# A nanobody against the helix and strand of acylphosphatase

The surface this nanobody covered on acylphosphatase, an enzyme from Enterobacteriaceae, consisted mainly of a helix and a neighboring strand. It offered polar side chains, some hydrophobic ones and a stretch of backbone available for hydrogen bonding. All structures and binding effects described here were predicted by computer, and none was measured in a laboratory.

Target sequence: MAIDTPSGVQLRIRGKVQGVGFRPFVWQLAQQLRLHGDVCNDGDGVVVRLLEEPSQFIAALYQDCPPLARIDSVEHASLIWERAPTDFAIRQSAGGAMTRK

Starting nanobody: EVKLVESGGGLVQPGGSLRLSCAASGFTFSLASMGWYRQTPGKQRDLVADITRYGKIRYGDSVKGRFTISRDNTKNTVYLQMNSLKPEDTAVYYCAALIEGPTYEYYWGQGTQVTVSS

Structure prediction before any mutation:
Amino acid sequence: MAIDTPSGVQLRIRGKVQGVGFRPFVWQLAQQLRLHGDVCNDGDGVVVRLLEEPSQFIAALYQDCPPLARIDSVEHASLIWERAPTDFAIRQSAGGAMTRK
Amino acid sequence: EVKLVESGGGLVQPGGSLRLSCAASGFTFSLASMGWYRQTPGKQRDLVADITRYGKIRYGDSVKGRFTISRDNTKNTVYLQMNSLKPEDTAVYYCAALIEGPTYEYYWGQGTQVTVSS
Repeated sequence: MAIDTPSGVQLRIRGKVQGVGFRPFVWQLAQQLRLHGDVCNDGDGVVVRLLEEPSQFIAALYQDCPPLARIDSVEHASLIWERAPTDFAIRQSAGGAMTRK
Repeated sequence: EVKLVESGGGLVQPGGSLRLSCAASGFTFSLASMGWYRQTPGKQRDLVADITRYGKIRYGDSVKGRFTISRDNTKNTVYLQMNSLKPEDTAVYYCAALIEGPTYEYYWGQGTQVTVSS
């Protein structure tokens, strides 16, 4: 059998984080930190999924937050990747709760 | 109440060494990621070093090879050993904590001055 299914973390970021350049900012941080996963809008904010341990990414979010954005909270949950991501991508939301328009 | 108290700053000649300490209280230290940042007047705070709760370390490019971050979870303290100090290392040095609870929370200390001058 191949390698174990990789684990990761899901972060839900709430605040003023939609329509303010936040997802491109997250993408830029992920490139700088060589992280893998994705980011999308979710009805209550932005969801980031990472393969890697998130603490250095989260510190950078707070440190470099765009001027028009505001981070009010960062929730976390364990994530099991079906397949390890090979890049970091901006994704359109997948589920109904995550695709509020 | 979360408290981060830096100490060990001061005046030192170029080429000298200092050891900074940050004593933490008010949270479960072993679950936190800890870091050191520095700021000069008129500039943004820059990362000097951080260390995750799992021991993964990162350094800013200008200090790599000269500074060493470490932590002692039994003393709730994070350290910064600064060797081969240069005038451009002059700054206020801040301890920071990223605390994992139901949400992540980010806290700063009050800072300690490091001055490298002949």

Residues are numbered sequentially along each chain, with no antibody numbering scheme. Each candidate was made from the best design so far, called the reference, and compared with it.

## The helix and the loops around it

The first candidate combined D50L and L98T. In the starting nanobody, D50 in the CDR2 loop lay against target Q56 and hydrogen-bonded to it, while L98 in CDR3 rested on target S55 and I58. The pair scored far below the reference, and no reliable binding pose emerged. Losing either a hydrogen bond or some hydrophobic surface could have been responsible.

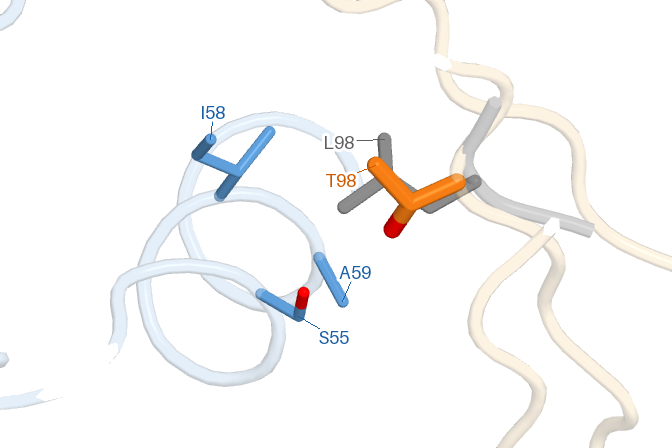
L98T beside target S55, I58 and A59, with the old side chain in gray, the new one in orange and target residues in blue. The close-ups each come from a single predicted structure, whose polar contacts are dashed; only those that persist from model to model count as bonds in the text.

Next came D50N with Y54R, which removed the charge facing target Q56 and replaced a ring lying on target E53. Together they were predicted to be very harmful, and the nanobody could not be placed with confidence. Asparagine closely matches aspartate in shape, but the accompanying mutation left its effect unresolved.

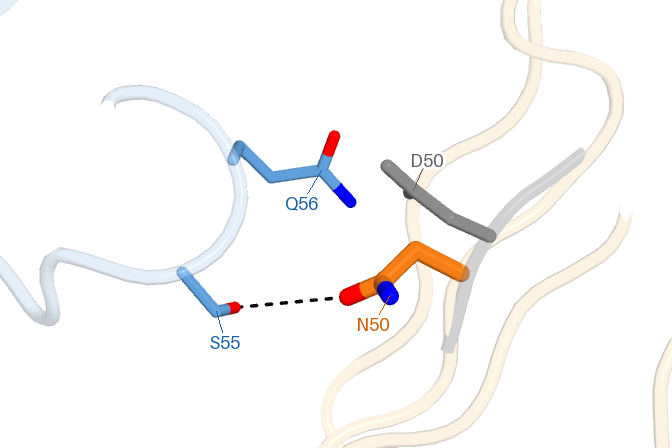
D50N near target S55 and Q56.

R58Y and P102H changed an arginine that leaned on target Q56 and a proline that only grazed target E75 and H76. The result was computed to be strongly unfavorable. With no dependable model of the complex, there were no contacts to show which new ring caused the trouble.

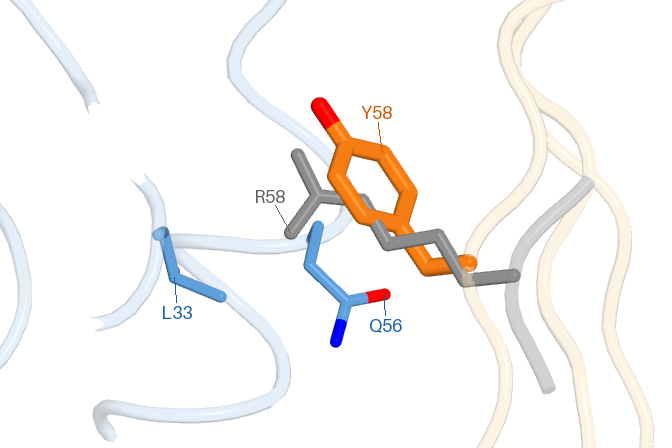
R58Y alongside target L33 and Q56.

G101Y put a large side chain on a CDR3 glycine that made a backbone hydrogen bond to target H76. This candidate scored far below the reference, and its placement was uncertain. Glycine allows backbone shapes that other residues adopt poorly, so the loop may have needed that freedom.

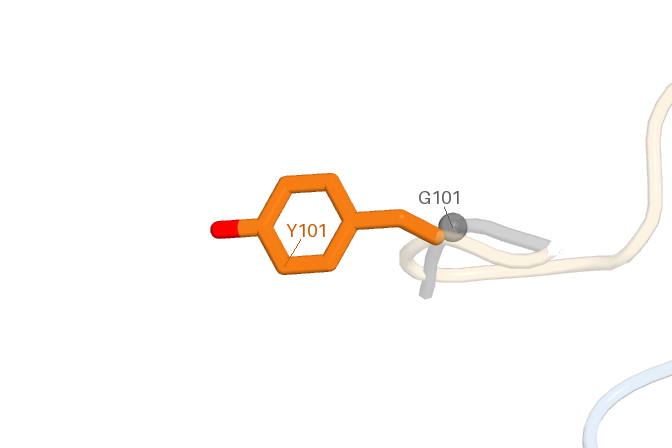
G101Y, with no target residue near enough to be drawn.

Y106M replaced a tyrosine that packed against target A59 and Y62 and hydrogen-bonded to target Q63. The mutation was predicted to be very helpful, and this candidate became the reference. M106 kept only the A59 contact, and binder W108 lost touch with target Q63. Elsewhere, binder K56 gained packing against target Q56, while binder Y104 gained contact with target P54 and a backbone hydrogen bond with target Y62. The slimmer, flexible methionine may have let its neighbors settle more closely onto the helix.

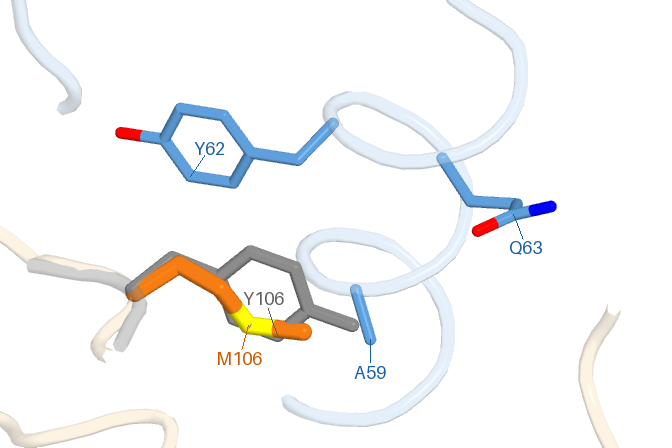
Y106M with target A59, Y62 and Q63.

## CDR2 and the start of the helix

Y54S exchanged the ring resting on target E53 for a small polar group. It was computed to be highly unfavorable and yielded no trustworthy pose. Serine kept a hydroxyl but gave up the tyrosine's reach and broad face, which suggested that those features mattered here.

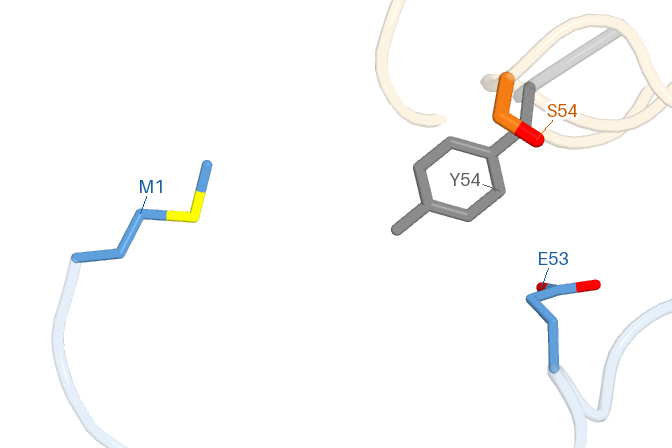
Y54S near target M1 and E53.

T52Q and L98W enlarged two binder residues, the threonine against target Q56 and the leucine against target S55 and I58. The candidate scored far below the reference, with no well-defined binding arrangement. Crowding against the helix was a plausible cause, though neither mutation was tested alone.

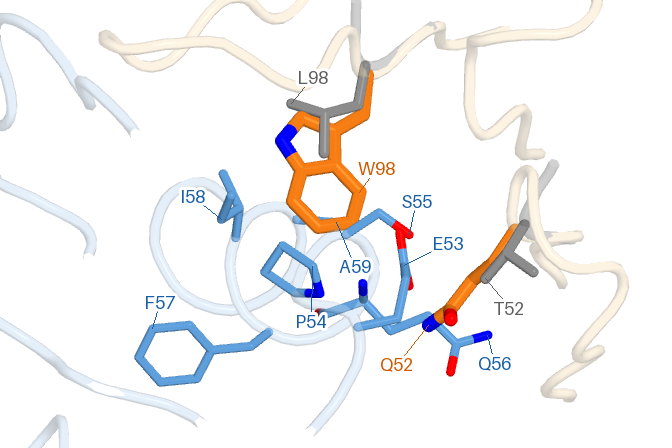
L98W and T52Q laid onto the earlier design's pose, beside target residues E53 through A59.

In the following candidate, T52L came with K56S. Both old residues touched target Q56, and binder K56 also made a backbone hydrogen bond to it. The combination was predicted to be very harmful, and the nanobody's position was left in doubt. Enlarging one side chain and shortening another may have spoiled the fit around the glutamine.

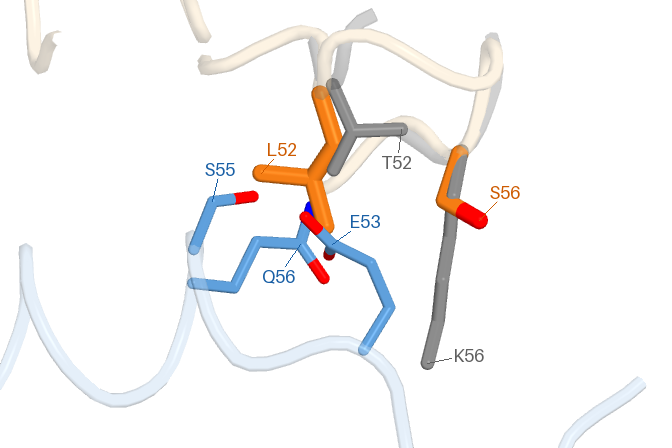
T52L and K56S overlaid on the earlier design's pose, with target E53, S55 and Q56.

Y54N and E105I changed the tyrosine on target E53 and a glutamate with no consistent target contact. This pair scored far below the reference. Neither new residue held a contact with the target, and binder R45 lost a backbone hydrogen bond with target Q63. In light of Y54S, the missing ring was the likelier cause, although E105I could have contributed.

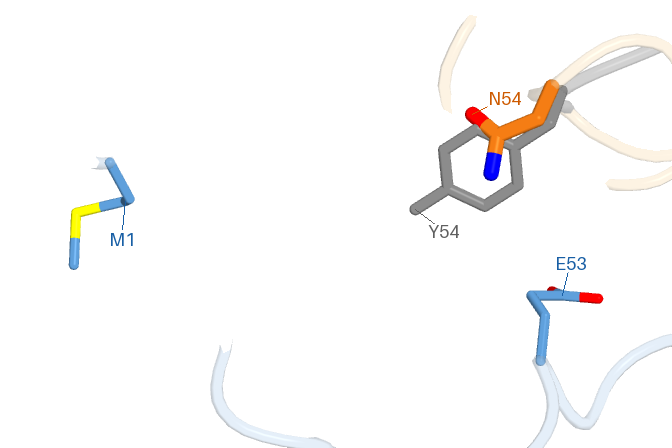
Y54N beside target M1 and E53.

## Across the strand and the helix

T103R lengthened a CDR3 residue lying against target V74 and E75. It was predicted to be harmless, scoring about level with the reference, and was not carried forward. The arginine still touched target E75 but traded V74 for S73. This position seemed to have room for a long side chain, though placing a positive charge near the glutamate brought no evident gain.

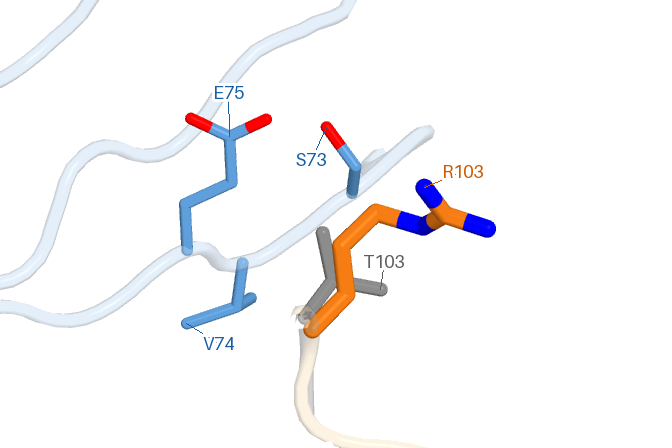
T103R along target S73, V74 and E75.

S33A removed a CDR1 hydroxyl that hydrogen-bonded to target S55, and the accompanying I57Q changed a residue that merely brushed target Q56. Computed to be favorable, the pair was carried into the new reference. A33 made only slight contact with target S55, and Q57 remained marginal. Binder T52 gained packing against target E53, while binder K56 stopped packing against target Q56. The serine's hydrogen bond was apparently dispensable, but these shifts did not clearly explain the gain.

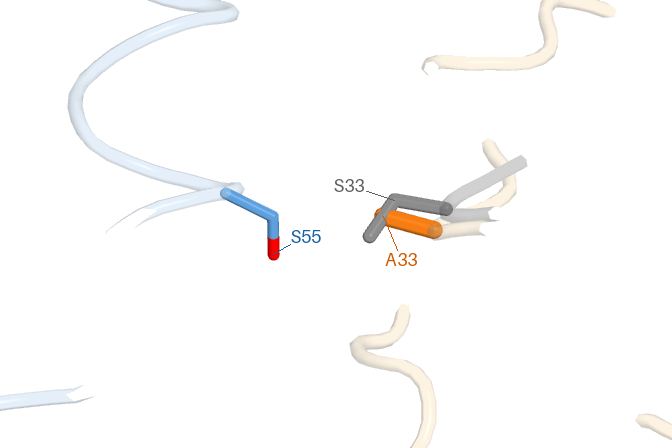
S33A next to target S55.

D50Q and Q57H altered two binder neighbors of target Q56, the first hydrogen-bonded and packed against it, the second scarcely in contact. The candidate scored far below the reference. Q50 only skimmed target Q56 and A59, and H57 stayed peripheral. Binder M106 reached target Y62, but binder T52 left target E53, and hydrogen bonds from binder K56 to target Q56 and from binder E100 to target H76 disappeared. Losing the aspartate's interaction probably loosened the wider interface, though the histidine could not be ruled out.

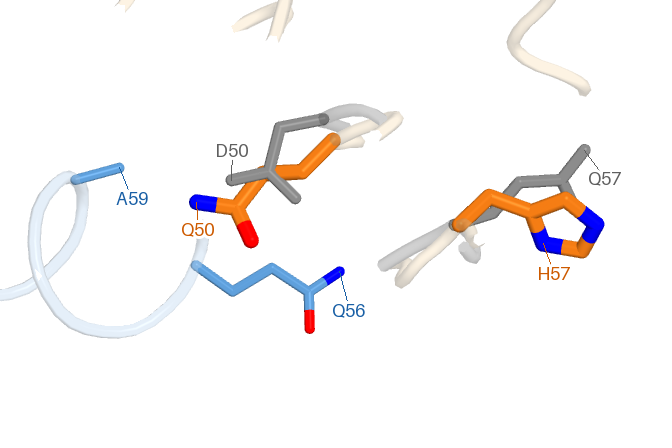
D50Q and Q57H with target Q56 and A59.

## CDR3 between helix and strand

R53Y was paired with Y104I. Binder R53 had no lasting target contact, whereas Y104 lay against target I58, V74 and H76, made a backbone hydrogen bond with target Y62 and paired its own backbone with that of V74. The mutations were predicted to be very harmful, and no credible pose was found. Isoleucine may have been too short to bridge helix and strand.

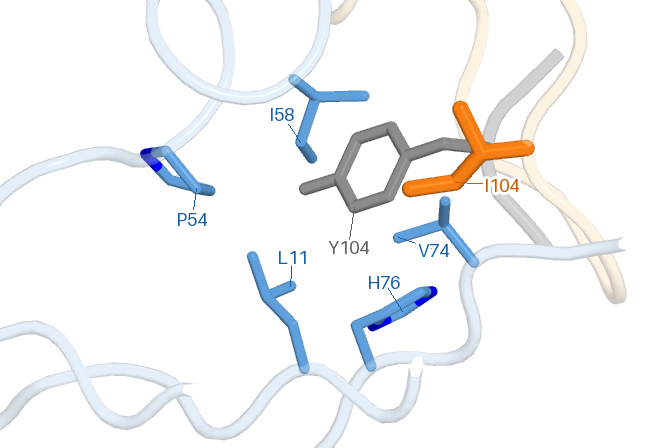
Y104I laid onto the earlier design's pose, among target L11, P54, I58, V74 and H76.

Y54T and E100D shortened both the residue on target E53 and a glutamate that touched and hydrogen-bonded to target H76. The change was computed to be strongly unfavorable, leaving the binding geometry unclear. Loss of the tyrosine ring could have been enough by itself, so little could be concluded about E100D.

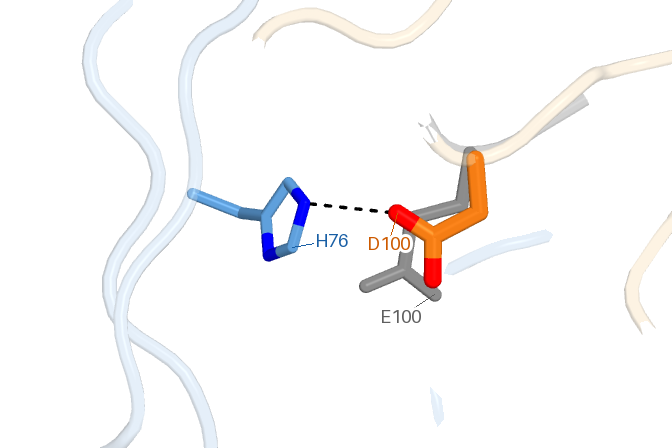
E100D beside target H76.

Y104H put a smaller, more polar ring in place of the tyrosine spanning target I58, V74 and H76. It scored far below the reference, and the complex could not be modelled reliably. As a single mutation, it suggested that this partly hydrophobic site needed more size or nonpolar surface than histidine supplied.

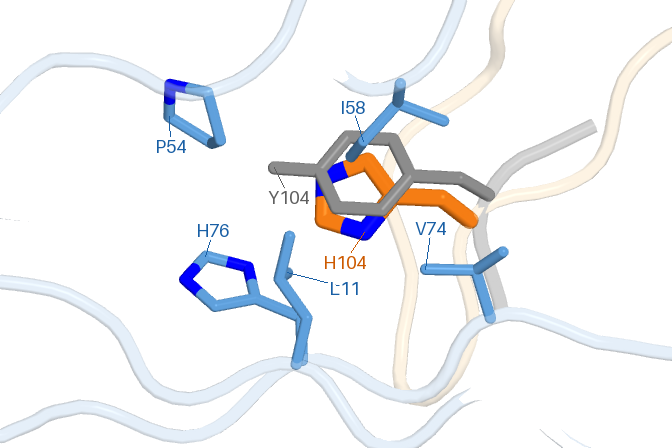
Y104H among target L11, P54, I58, V74 and H76.

Q57L and L98V changed a residue at the fringe of target Q56 and trimmed the leucine on target S55 and I58. The candidate scored above the reference and replaced it. L57 still hardly met the target, while V98 kept both of the leucine's contacts and added target A59. Binder M106 gained packing against target Y62, and binder T52 lost its contact with target E53. A compact hydrophobic residue may have suited the helix better, but the gain belonged to the pair.

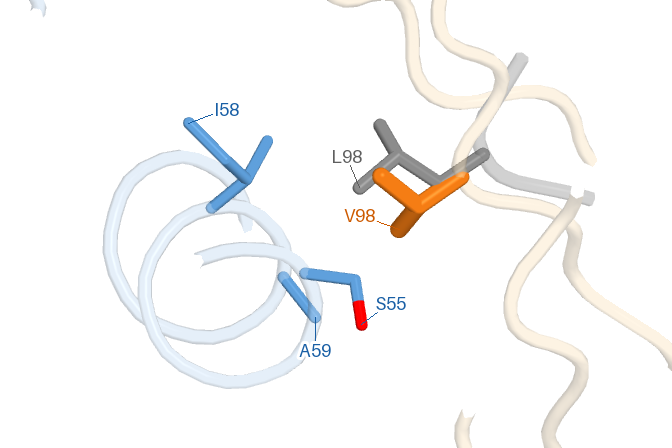
L98V against target S55, I58 and A59.

## The whole interface

That last candidate was the best overall. It carried S33A, I57L (by way of glutamine), L98V and Y106M, scored far above the starting nanobody and had a confidently predicted interface.

Final nanobody: EVKLVESGGGLVQPGGSLRLSCAASGFTFSLAAMGWYRQTPGKQRDLVADITRYGKLRYGDSVKGRFTISRDNTKNTVYLQMNSLKPEDTAVYYCAAVIEGPTYEMYWGQGTQVTVSS

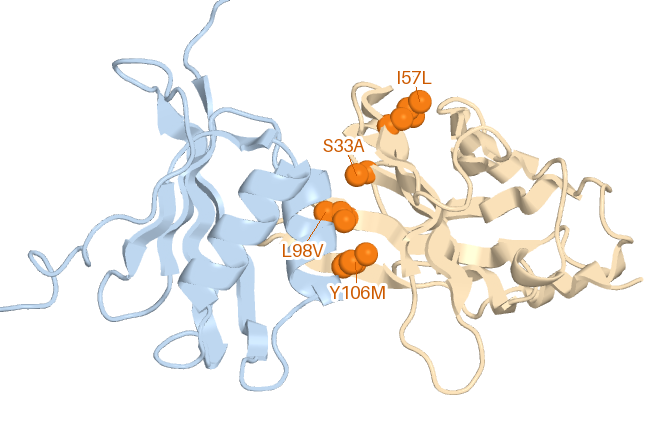
The final complex, with the target in pale blue, the binder in pale orange and side chains that differ from the start as orange spheres.

Along the strand, the predictions favored keeping glycine at binder position 101, with its backbone hydrogen bond to target H76, and tyrosine at 104, which paired with the backbone of target V74 and lay among target L11, P54, I58 and H76. Binder position 103 accepted either threonine or arginine.

At the start of the helix, they favored the ring of binder Y54 against target E53. They also favored retaining binder D50, T52, K56 and R58 around target Q56, although the evidence for those residues came only from paired mutations.

Against the helix face from target S55 to Y62, the preferred binder side chains were nonpolar and modest in size: methionine at 106 most clearly, with valine at 98 and alanine at 33 supported as parts of pairs. The clearest things to avoid were a bulky residue at 101, a small polar replacement for Y54 and a smaller ring at 104.